# Designing a minibinder against YhfK

The target is the putative sugar epimerase YhfK.

Target sequence: MKVFQIGAAGGVGRRLAQRLTGRGDQVTGMHRNPEQAETVAATGATPVAGDLIHDTVEDLAAKIAGHDAVVFSAGAHGTGPDKTTAIDGAGLEKAAAAAAQAGVSRFVLVSVFPDAGRDRETSAGFEHYMRVKKSADVHLTHTALDWIVVRPGTLLDDPGSGTVTAGLAIEYGSVARDDVAAFIDAALHEPALNRVIVELTGGSTPVADAVAELVAATTRRS

Starting minibinder sequence: MTVKENHELILKKLSPFIKKDPEIFAVKFFFYQAGELSEENFKKLEKLAEKYKGEVSGLKLKR

Folding the sequences together gives this model.
């Protein structure tokens, strides 16, 4: 499988690229900063320079062309509401359009639990982030792509356990970045898991079994 | 102690105030999401560390 990663230098992105290349898949990892090229290359991925904000749909589609899937794990990561709008919002919409233009229908978005911060007072910047992430989910889920929206809980750098809790709606919690990467890796290799929003935390179910259970749960009996 | 470990420890010491101070929650949320502080959120953490200096005394905010 050939996978194009947007956000490949990030925590989930690096771990995913390492898992995919380790199984023999080919990964192209897009990075904005030249200094991230070594980080991307260290995973076994091929680094490619790109600027999600300033590249056109056509520029990005040319980079995506010839791949089997796109994974979007880029974000502003608290660098302000303008960057959140430009990356998490407009950037996601651009990537979806670029994937469609390139004829690459498999698309994974790393999103967020909608109930984060619902039990407290929150800042305007946090609420803007939550609105943009929801709007990105809405946009992607209305495309004709073969999308999956993954909503991980609080991301931790702890070693992955290889076990998760995954479902259409689950309790908010924490999850290792490596277990999010393991879940996305498994999901990319299960085409029957398609057009679903998945909430994901640490748990006791092996990742492969969690994917199989989601397929069973989302396949309607007639 | 790494820069990341220093920031995480300061945020943990601020956690008793997280429900009444939305800036602590926001900085903590984005810290865990990115695995680091942006420059903007570093400046916010500096202000929070001064506001709650009794809670973080003995810790210097690393850069």
């Amino acid at each position: 499988m050939k996978v194009f990663q947007i956000g490949a230098a990030g925590g989930v992105g690096r771990r995913l690229a390492q898992r995919l290349t380790g199984r023999g898949d080919q990964v192209t990892g897009m990075h904005r900063n030249p200094e991230q090229a070594e980080t991307v290359a260290a995973t076994g991925a091929t680094p490619v320079a790109g600027d999600l904000i300033h590249d056109t749909v056509e520029d990005l589609a040319a980079k995506i062309a010839g791949h089997d899937a796109v994974v979007f794990s880029a974000g502003a990561h608290g660098t302000g509401p303008d960057k959140t709008t430009a990356i998490d919002g407009a950037g996601l919409e651009k990537a979806a359009a670029a994937a469609a233009q390139a004829g690459v229908s498999r698309f994974v978005l790393v999103s967020v639990f909608p109930d984060a911060g619902r039990d407290r007072e929150t800042s305007a910047g946090f609420e803007h982030y939550m609105r943009v992430k929801k709007s990105a989910d809405v946009h992607l889920t209305h495309t004709a792509l073969d999308w999956i929206v993954v909503r991980p809980g609080t991301l931790l750098d702890d070693p992955g356990s290889g076990t998760v809790t995954a479902g259409l709606a689950i309790e908010y919690g924490s999850v290792a970045r490596d277990d999010v990467a393991a879940f996305i890796d498994a999901a990319l290799h299960e085409p029957a898991l398609n057009r679903v929003i998945v909430e994901l935390t640490g748990g006791s179910t092996p990742v492969a079994d969690a994917v199989a259970e989601l397929v069973a749960a989302t396949t309607r009996r007639s | 102690m790494t820069v990341k470990e220093n920031h995480e420890l300061i945020l943990k010491k601020l956690s008793p105030f997280i429900k009444k101070d939305p800036e602590i929650f926001a900085v903590k949320f984005f810290f865990y999401q990115a695995g680091e502080l942006s420059e903007e959120n570093f400046k916010k953490l500096e202000k929070l560390a001064e506001k709650y200096k009794g809670e973080v005394s003995g810790l210097k905010l690393k850069r």

Every structure and effect on binding described here is predicted by computer, not measured.

## Round 1: binder position 34

With glycine in place of Ala34, predicted binding is sharply reduced. The alanine, in the binder's second helix, rests against target His77, whereas the variant cannot be placed reliably on the target. Glycine removes a methyl group and tends to loosen helices, and either effect could matter. The starting design remains the parent sequence.

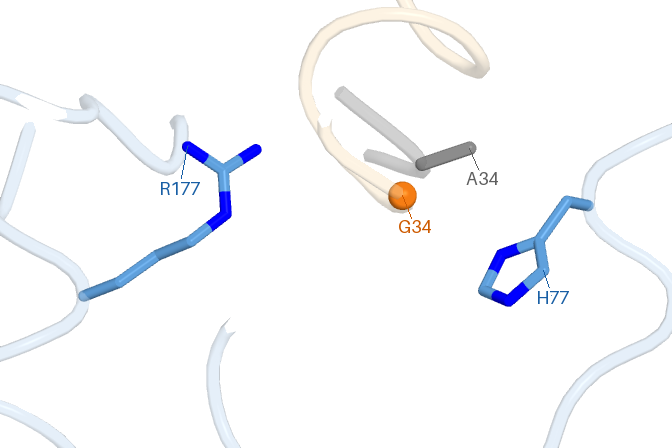
Glycine in place of Ala34 near target His77 and Arg177, with the old side chain gray, the new residue orange and target residues blue. Here and below, any dashes link polar atoms that lie close in one sampled model; the description keeps to bonds found in a majority of the models.

## Round 2: binder positions 30 and 40

Valine in place of Phe30, together with asparagine in place of Glu40, is strongly disfavored by the calculation. In the parent, Phe30 lies against target His77, Gly78 and Tyr129, and Glu40 hydrogen-bonds to the backbone of target Gly80. The variant has no dependable binding geometry, and this round cannot separate the two mutations. Neither is kept.

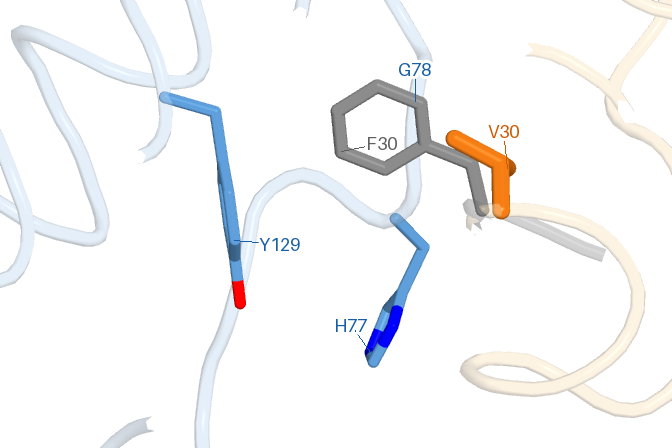
Valine in place of Phe30, with target His77, Gly78 and Tyr129.

## Round 3: binder position 30

Isoleucine in place of Phe30 is predicted to impair binding severely and is dropped. No convincing complex emerges. Isoleucine is hydrophobic too, so the result suggests that target His77, Gly78 and Tyr129 suit the reach and flat face of an aromatic ring.

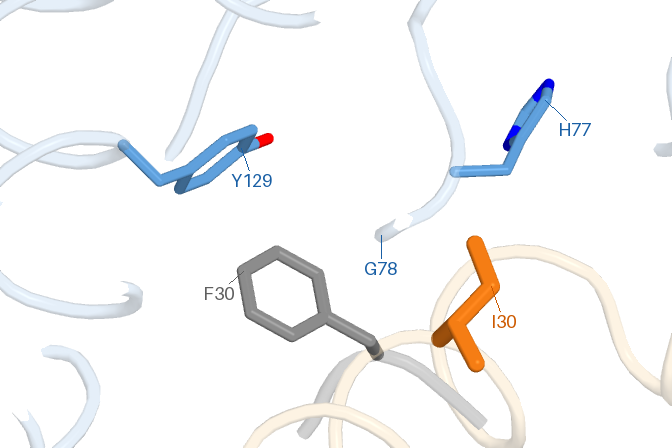
Isoleucine in place of Phe30, with target His77, Gly78 and Tyr129.

## Round 4: binder positions 4 and 30

A variant with valine in place of Lys4 and isoleucine in place of Phe30 underperforms badly in silico and is discarded. Its placement is again uncertain. Valine cannot make the salt bridge that Lys4, in the first helix, forms with target Asp157. However, Ile30 alone already causes a large drop, so the bridge's value remains unknown.

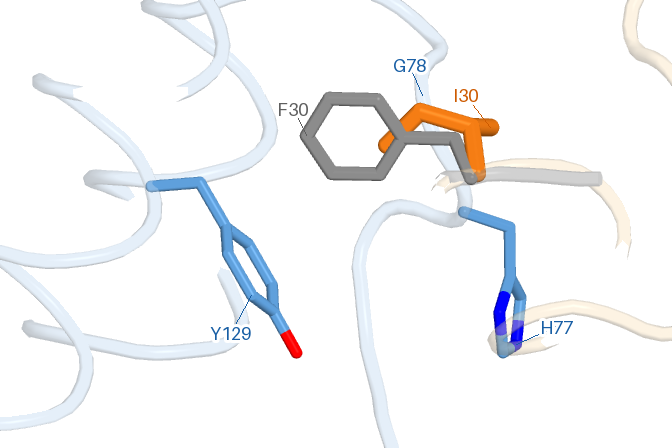
Isoleucine in place of Phe30 in the double mutant, beside target His77, Gly78 and Tyr129.

## Round 5: binder position 32

Tryptophan in place of Tyr32 greatly reduces predicted binding, so tyrosine stays. The new residue retains the backbone hydrogen bond to target Arg177 and the contact with target Leu156, but loses target Thr154. Elsewhere, binder Phe29 leaves target Val112, and binder Ser38 loses its hydrogen bond to the target's Gly78 backbone. The larger ring probably shifts how the binder sits.

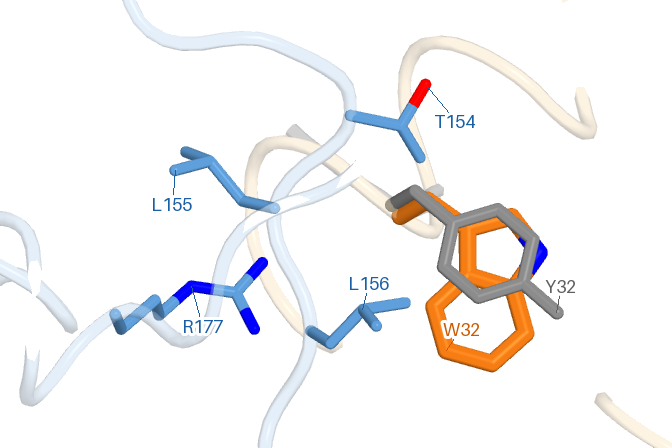
Tryptophan in place of Tyr32, with target Thr154, Leu155, Leu156 and Arg177.

## Round 6: binder positions 22 and 35

The calculation strongly disfavors glutamine in place of Pro22 combined with aspartate in place of Gly35. In the parent, Pro22 sits against target Glu121 and Thr122, while the loop residue Gly35 only grazes target Arg177. Both mutations replace residues with unusual backbone preferences, but without a reliable modelled complex neither can be singled out. The parent sequence stands.

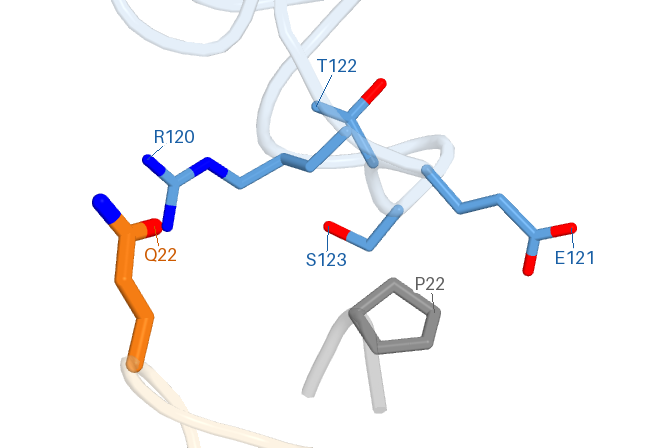
Glutamine in place of Pro22, overlaid on the parent's pose, near target Arg120, Glu121, Thr122 and Ser123.

## Round 7: binder position 30

On its own, valine in place of Phe30 is predicted to impair binding greatly and is rejected. The binder finds no well-defined position, so this mutation would suffice to explain round 2. Valine and isoleucine both branch close to the backbone, which suits helices poorly, and neither can offer a ring to target His77 and Tyr129.

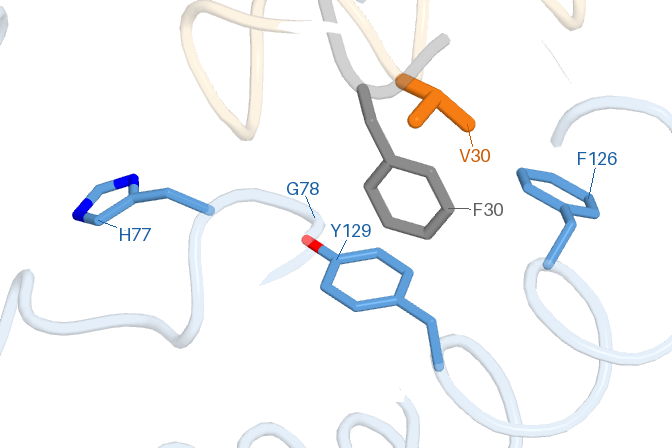
Valine in place of Phe30, with target His77, Gly78, Phe126 and Tyr129.

## Round 8: binder position 25

Predicted binding is improved by tyrosine in place of Phe25. This second-helix residue keeps its packing against target Gly117, Arg120, Thr122 and Phe126 and adds a hydrogen bond to the Gly117 backbone. The likely benefit is that the hydroxyl finds a polar partner while the ring continues its existing job. This variant becomes the parent sequence.

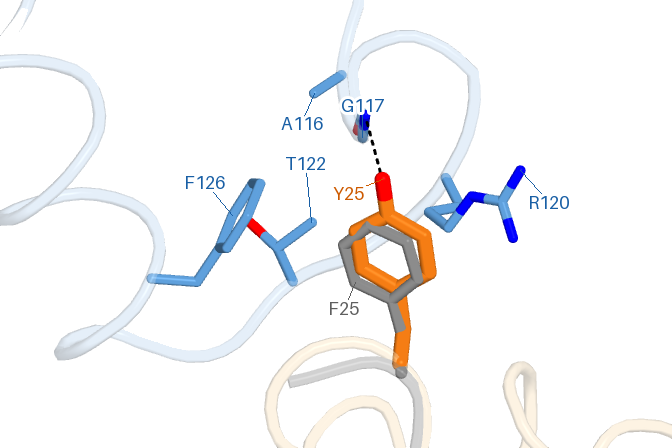
Tyrosine in place of Phe25, with target Ala116, Gly117, Arg120, Thr122 and Phe126.

## Round 9: binder position 22

Glutamine in place of Pro22 underperforms the new parent by a wide margin in silico. It still meets target Glu121 but loses target Thr122. Proline's compact, rigid ring may both fit this loop and steady the beginning of the binder's second helix. Pro22 is retained.

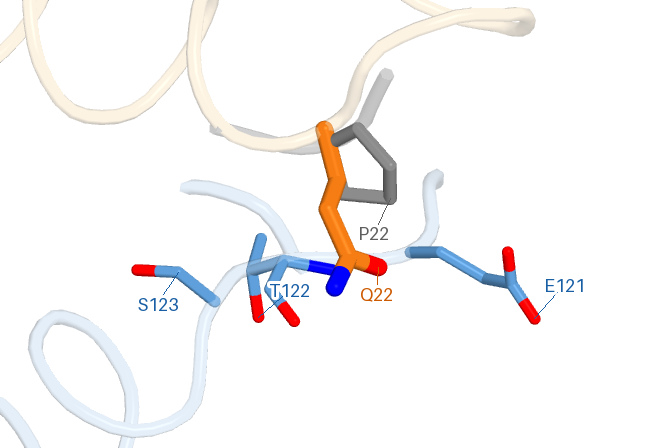
Glutamine in place of Pro22, with target Glu121, Thr122 and Ser123.

## Round 10: binder position 40

Lysine in place of Glu40 leaves predicted binding essentially unchanged and is not adopted. In the current parent, this third-helix glutamate only brushes target Gly78, Thr79 and Gly80. Lysine is similarly peripheral, although it also approaches target Pro81. Such loose contact with uncharged residues may explain why reversing the charge matters little.

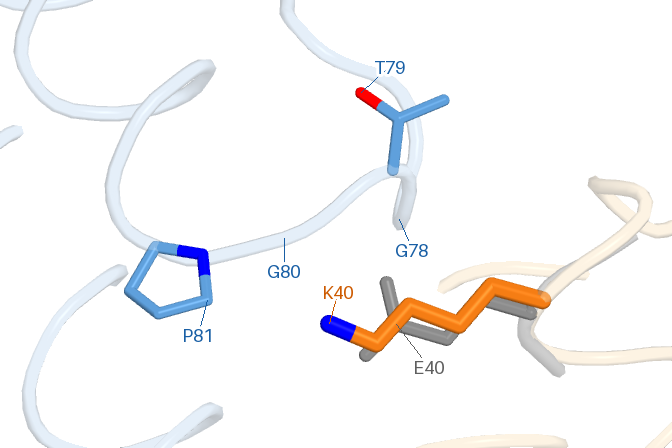
Lysine in place of Glu40, with target Gly78, Thr79, Gly80 and Pro81.

## Round 11: binder position 26

Glutamate in place of Ala26 is favored by the calculation. Alanine scarcely reaches target Ser123 and Phe126, whereas glutamate lies against both, adds contact with target Gly125 and hydrogen-bonds to Ser123. The longer side chain appears to fill unused space beside the second helix while supplying a polar tip. Glu26 joins Tyr25 in the parent sequence.

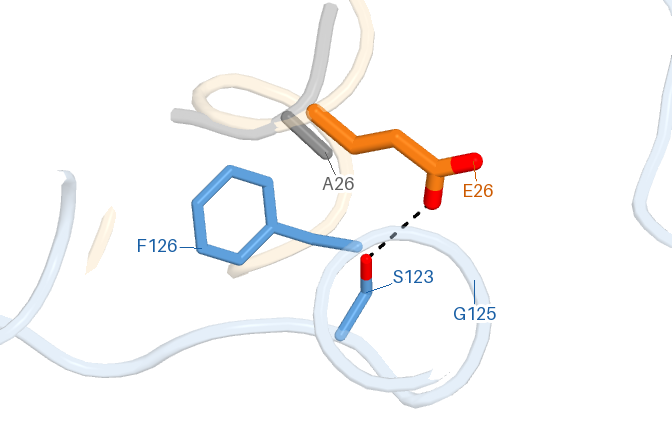
Glutamate in place of Ala26, with target Ser123, Gly125 and Phe126.

## Round 12: binder positions 26 and 30

With serine in place of Glu26 and isoleucine in place of Phe30, predicted binding is drastically reduced. No trustworthy arrangement is found for a variant that gives up both glutamate's reach toward target Ser123 and the ring beside target His77 and Tyr129. Given round 3, Ile30 could account for the drop, leaving serine's effect unresolved. Both mutations are discarded.

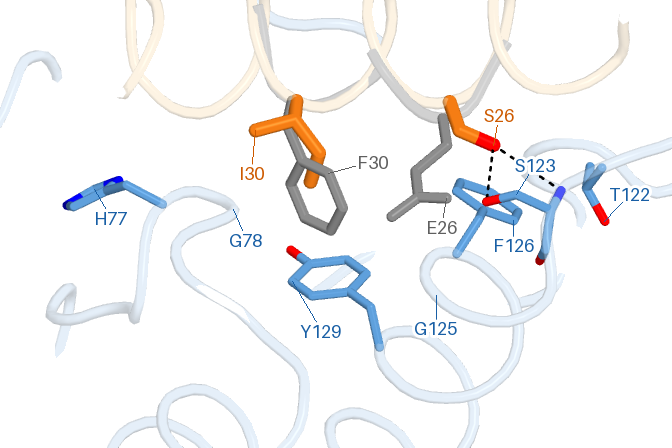
Serine in place of Glu26 and isoleucine in place of Phe30, with target His77, Gly78, Ser123, Gly125, Phe126 and Tyr129.

## Round 13: binder position 34

Glycine in place of Ala34 now leaves predicted binding about the same and is not carried forward. Packing against target His77 fades to a marginal contact with His77 and Arg177, and binder Lys4 no longer sits near the like-charged Arg177. The contrast with round 1 shows that a mutation's effect depends on its background. Perhaps Tyr25 and Glu26 now anchor the helix well enough to tolerate glycine.

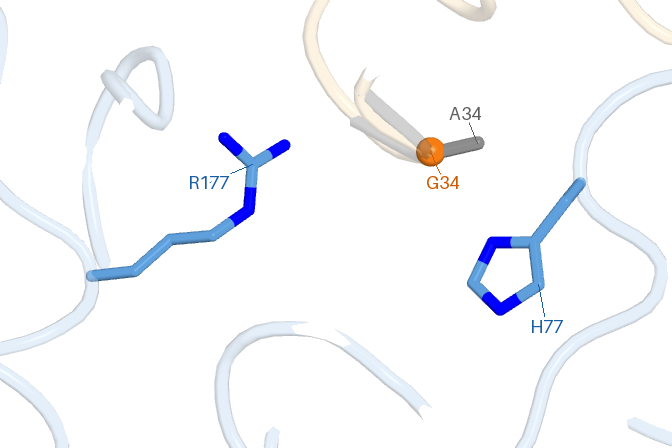
Glycine in place of Ala34, with target His77 and Arg177.

## Round 14: binder position 33

Tryptophan in place of Gln33 is neither favored nor disfavored by the calculation, so glutamine stays. The hydrogen bond and packing with target Tyr129 give way to packing against target His77, Val112, Pro152 and Leu155. The backbone hydrogen bond to target Arg177 persists. The new packing plausibly offsets the lost polar contact.

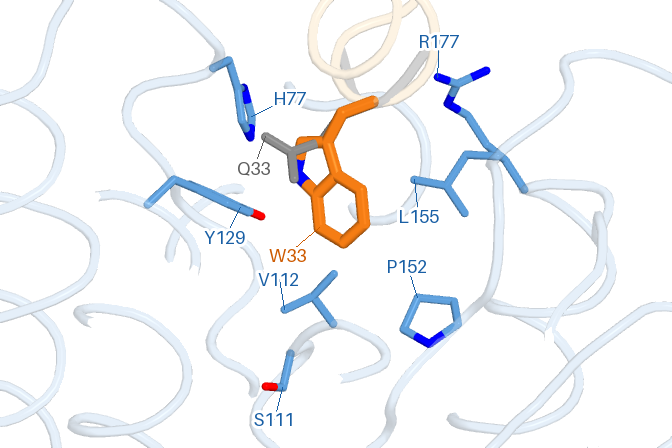
Tryptophan in place of Gln33, with target His77, Val112, Tyr129, Pro152, Leu155 and Arg177.

## Round 15: binder position 25

Aspartate in place of Tyr25 is predicted to impair binding heavily and is rejected. It forms a salt bridge with target Arg120 and still packs against it, but loses target Gly117, Thr122 and Phe126, including the hydrogen bond to Gly117. A charge pair apparently cannot replace the broad contact that phenylalanine and tyrosine both provide here.

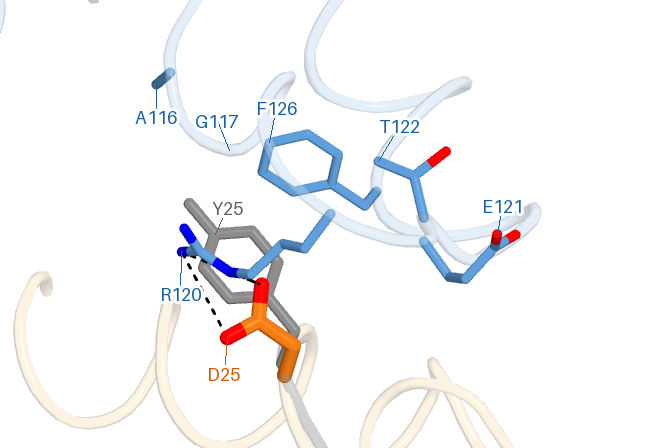
Aspartate in place of Tyr25, with target Gly117, Arg120, Thr122 and Phe126.

## Round 16: binder positions 9 and 40

Lysine in place of Leu9, paired with arginine in place of Glu40, outperforms the parent in silico. Neither residue at position 9, in the first helix, makes lasting contact with the target. Glu40 packs against target Thr79 in this parent, and arginine extends that contact to target Gly80. The added reach may help, but an indirect effect of Lys9 cannot be excluded. Both mutations enter the parent sequence.

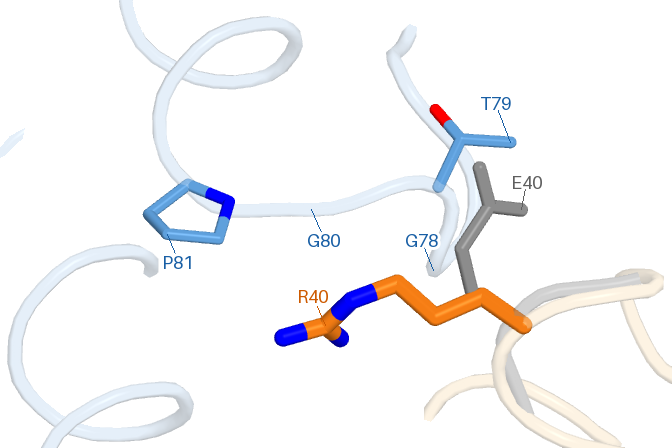
Arginine in place of Glu40, with target Gly78, Thr79, Gly80 and Pro81.

## Round 17: binder positions 33 and 40

Predicted binding is roughly unchanged with arginine in place of Gln33 and lysine in place of Arg40. Arg33 keeps the hydrogen bonds to target Tyr129 and Arg177 and adds one to the target's Ser111 backbone. However, it loses packing with target His77 and Tyr129 and comes near the positively charged target Lys133. Lys40 only skims the target loop from Gly78 to Pro81, and binder Ser38 loses contact with target Thr79. Gains and losses may cancel, and neither mutation is kept.

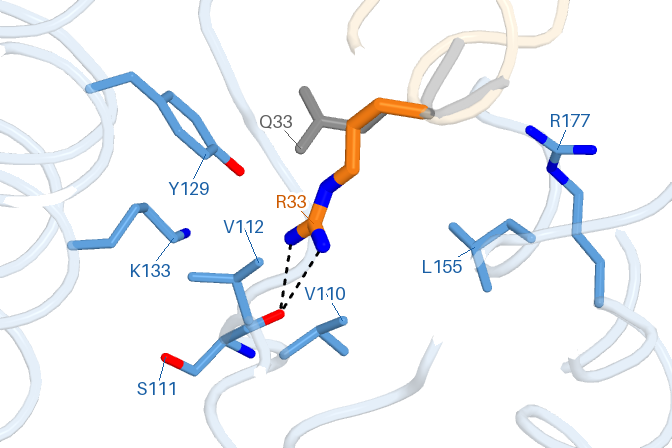
Arginine in place of Gln33, with target Ser111, Tyr129, Lys133 and Arg177.

## Round 18: binder position 33

Valine in place of Gln33 performs about as well as the parent in silico and is not adopted. The side-chain contacts with target His77 and Tyr129 disappear, leaving the backbone hydrogen bond to target Arg177. Every residue tried here retains that bond, suggesting that the backbone matters more than the side chain.

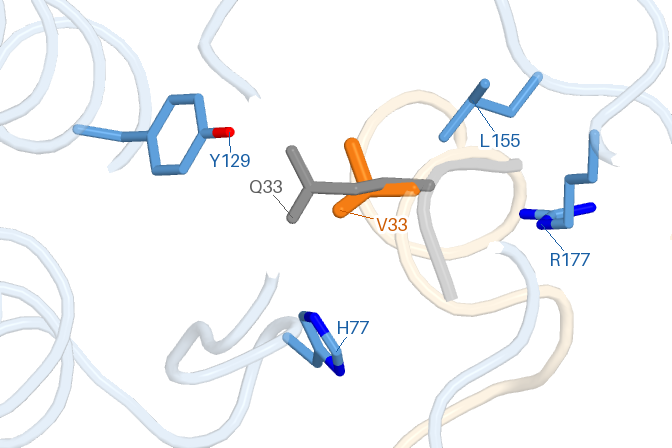
Valine in place of Gln33, with target His77, Tyr129, Leu155 and Arg177.

## The final design

The best design comes from round 16 and carries Lys9, Tyr25, Glu26 and Arg40. Its predicted binding is greatly improved over the start, and its interface is modelled with confidence.

Final sequence: MTVKENHEKILKKLSPFIKKDPEIYEVKFFFYQAGELSERNFKKLEKLAEKYKGEVSGLKLKR

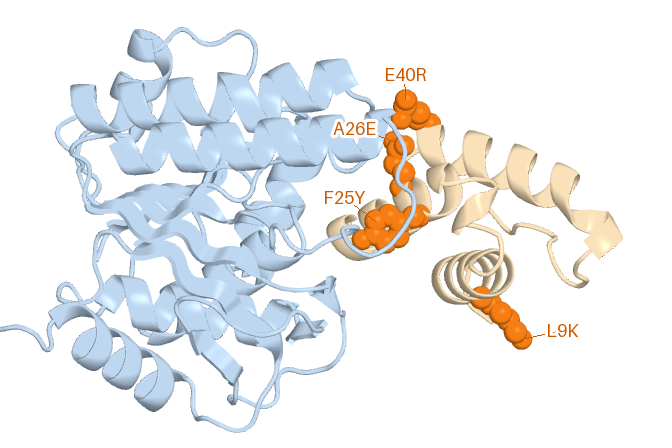
The final complex, with the target pale blue, the binder pale orange and side chains that differ from the start as orange spheres.

## What the predictions favor against YhfK

The binder's second helix carries most of the interface. The predictions favor an aromatic ring at position 25, preferably tyrosine to hydrogen-bond with the target's Gly117 backbone, and glutamate at 26 to reach target Ser123. They also favor keeping Pro22 against target Glu121 and Thr122, Phe30 against target His77, Gly78 and Tyr129, and Tyr32 against target Thr154 and Leu156. Binder Phe29 packs against target Val112, Phe126 and Tyr129, although it is never varied.

Binder position 33 accepts very different side chains while its backbone bonds to target Arg177. Alanine is the safer choice at 34, since glycine is tolerated only in the strengthened parent. Arginine at 40, beside target Thr79 and Gly80, is favored in combination with Lys9.

The calculations argue against valine or isoleucine at binder position 30, tryptophan at 32, glutamine at 22 and aspartate at 25. Overall, they favor preserving the fitted rings and adding hydrogen bonds where the existing packing can stay intact.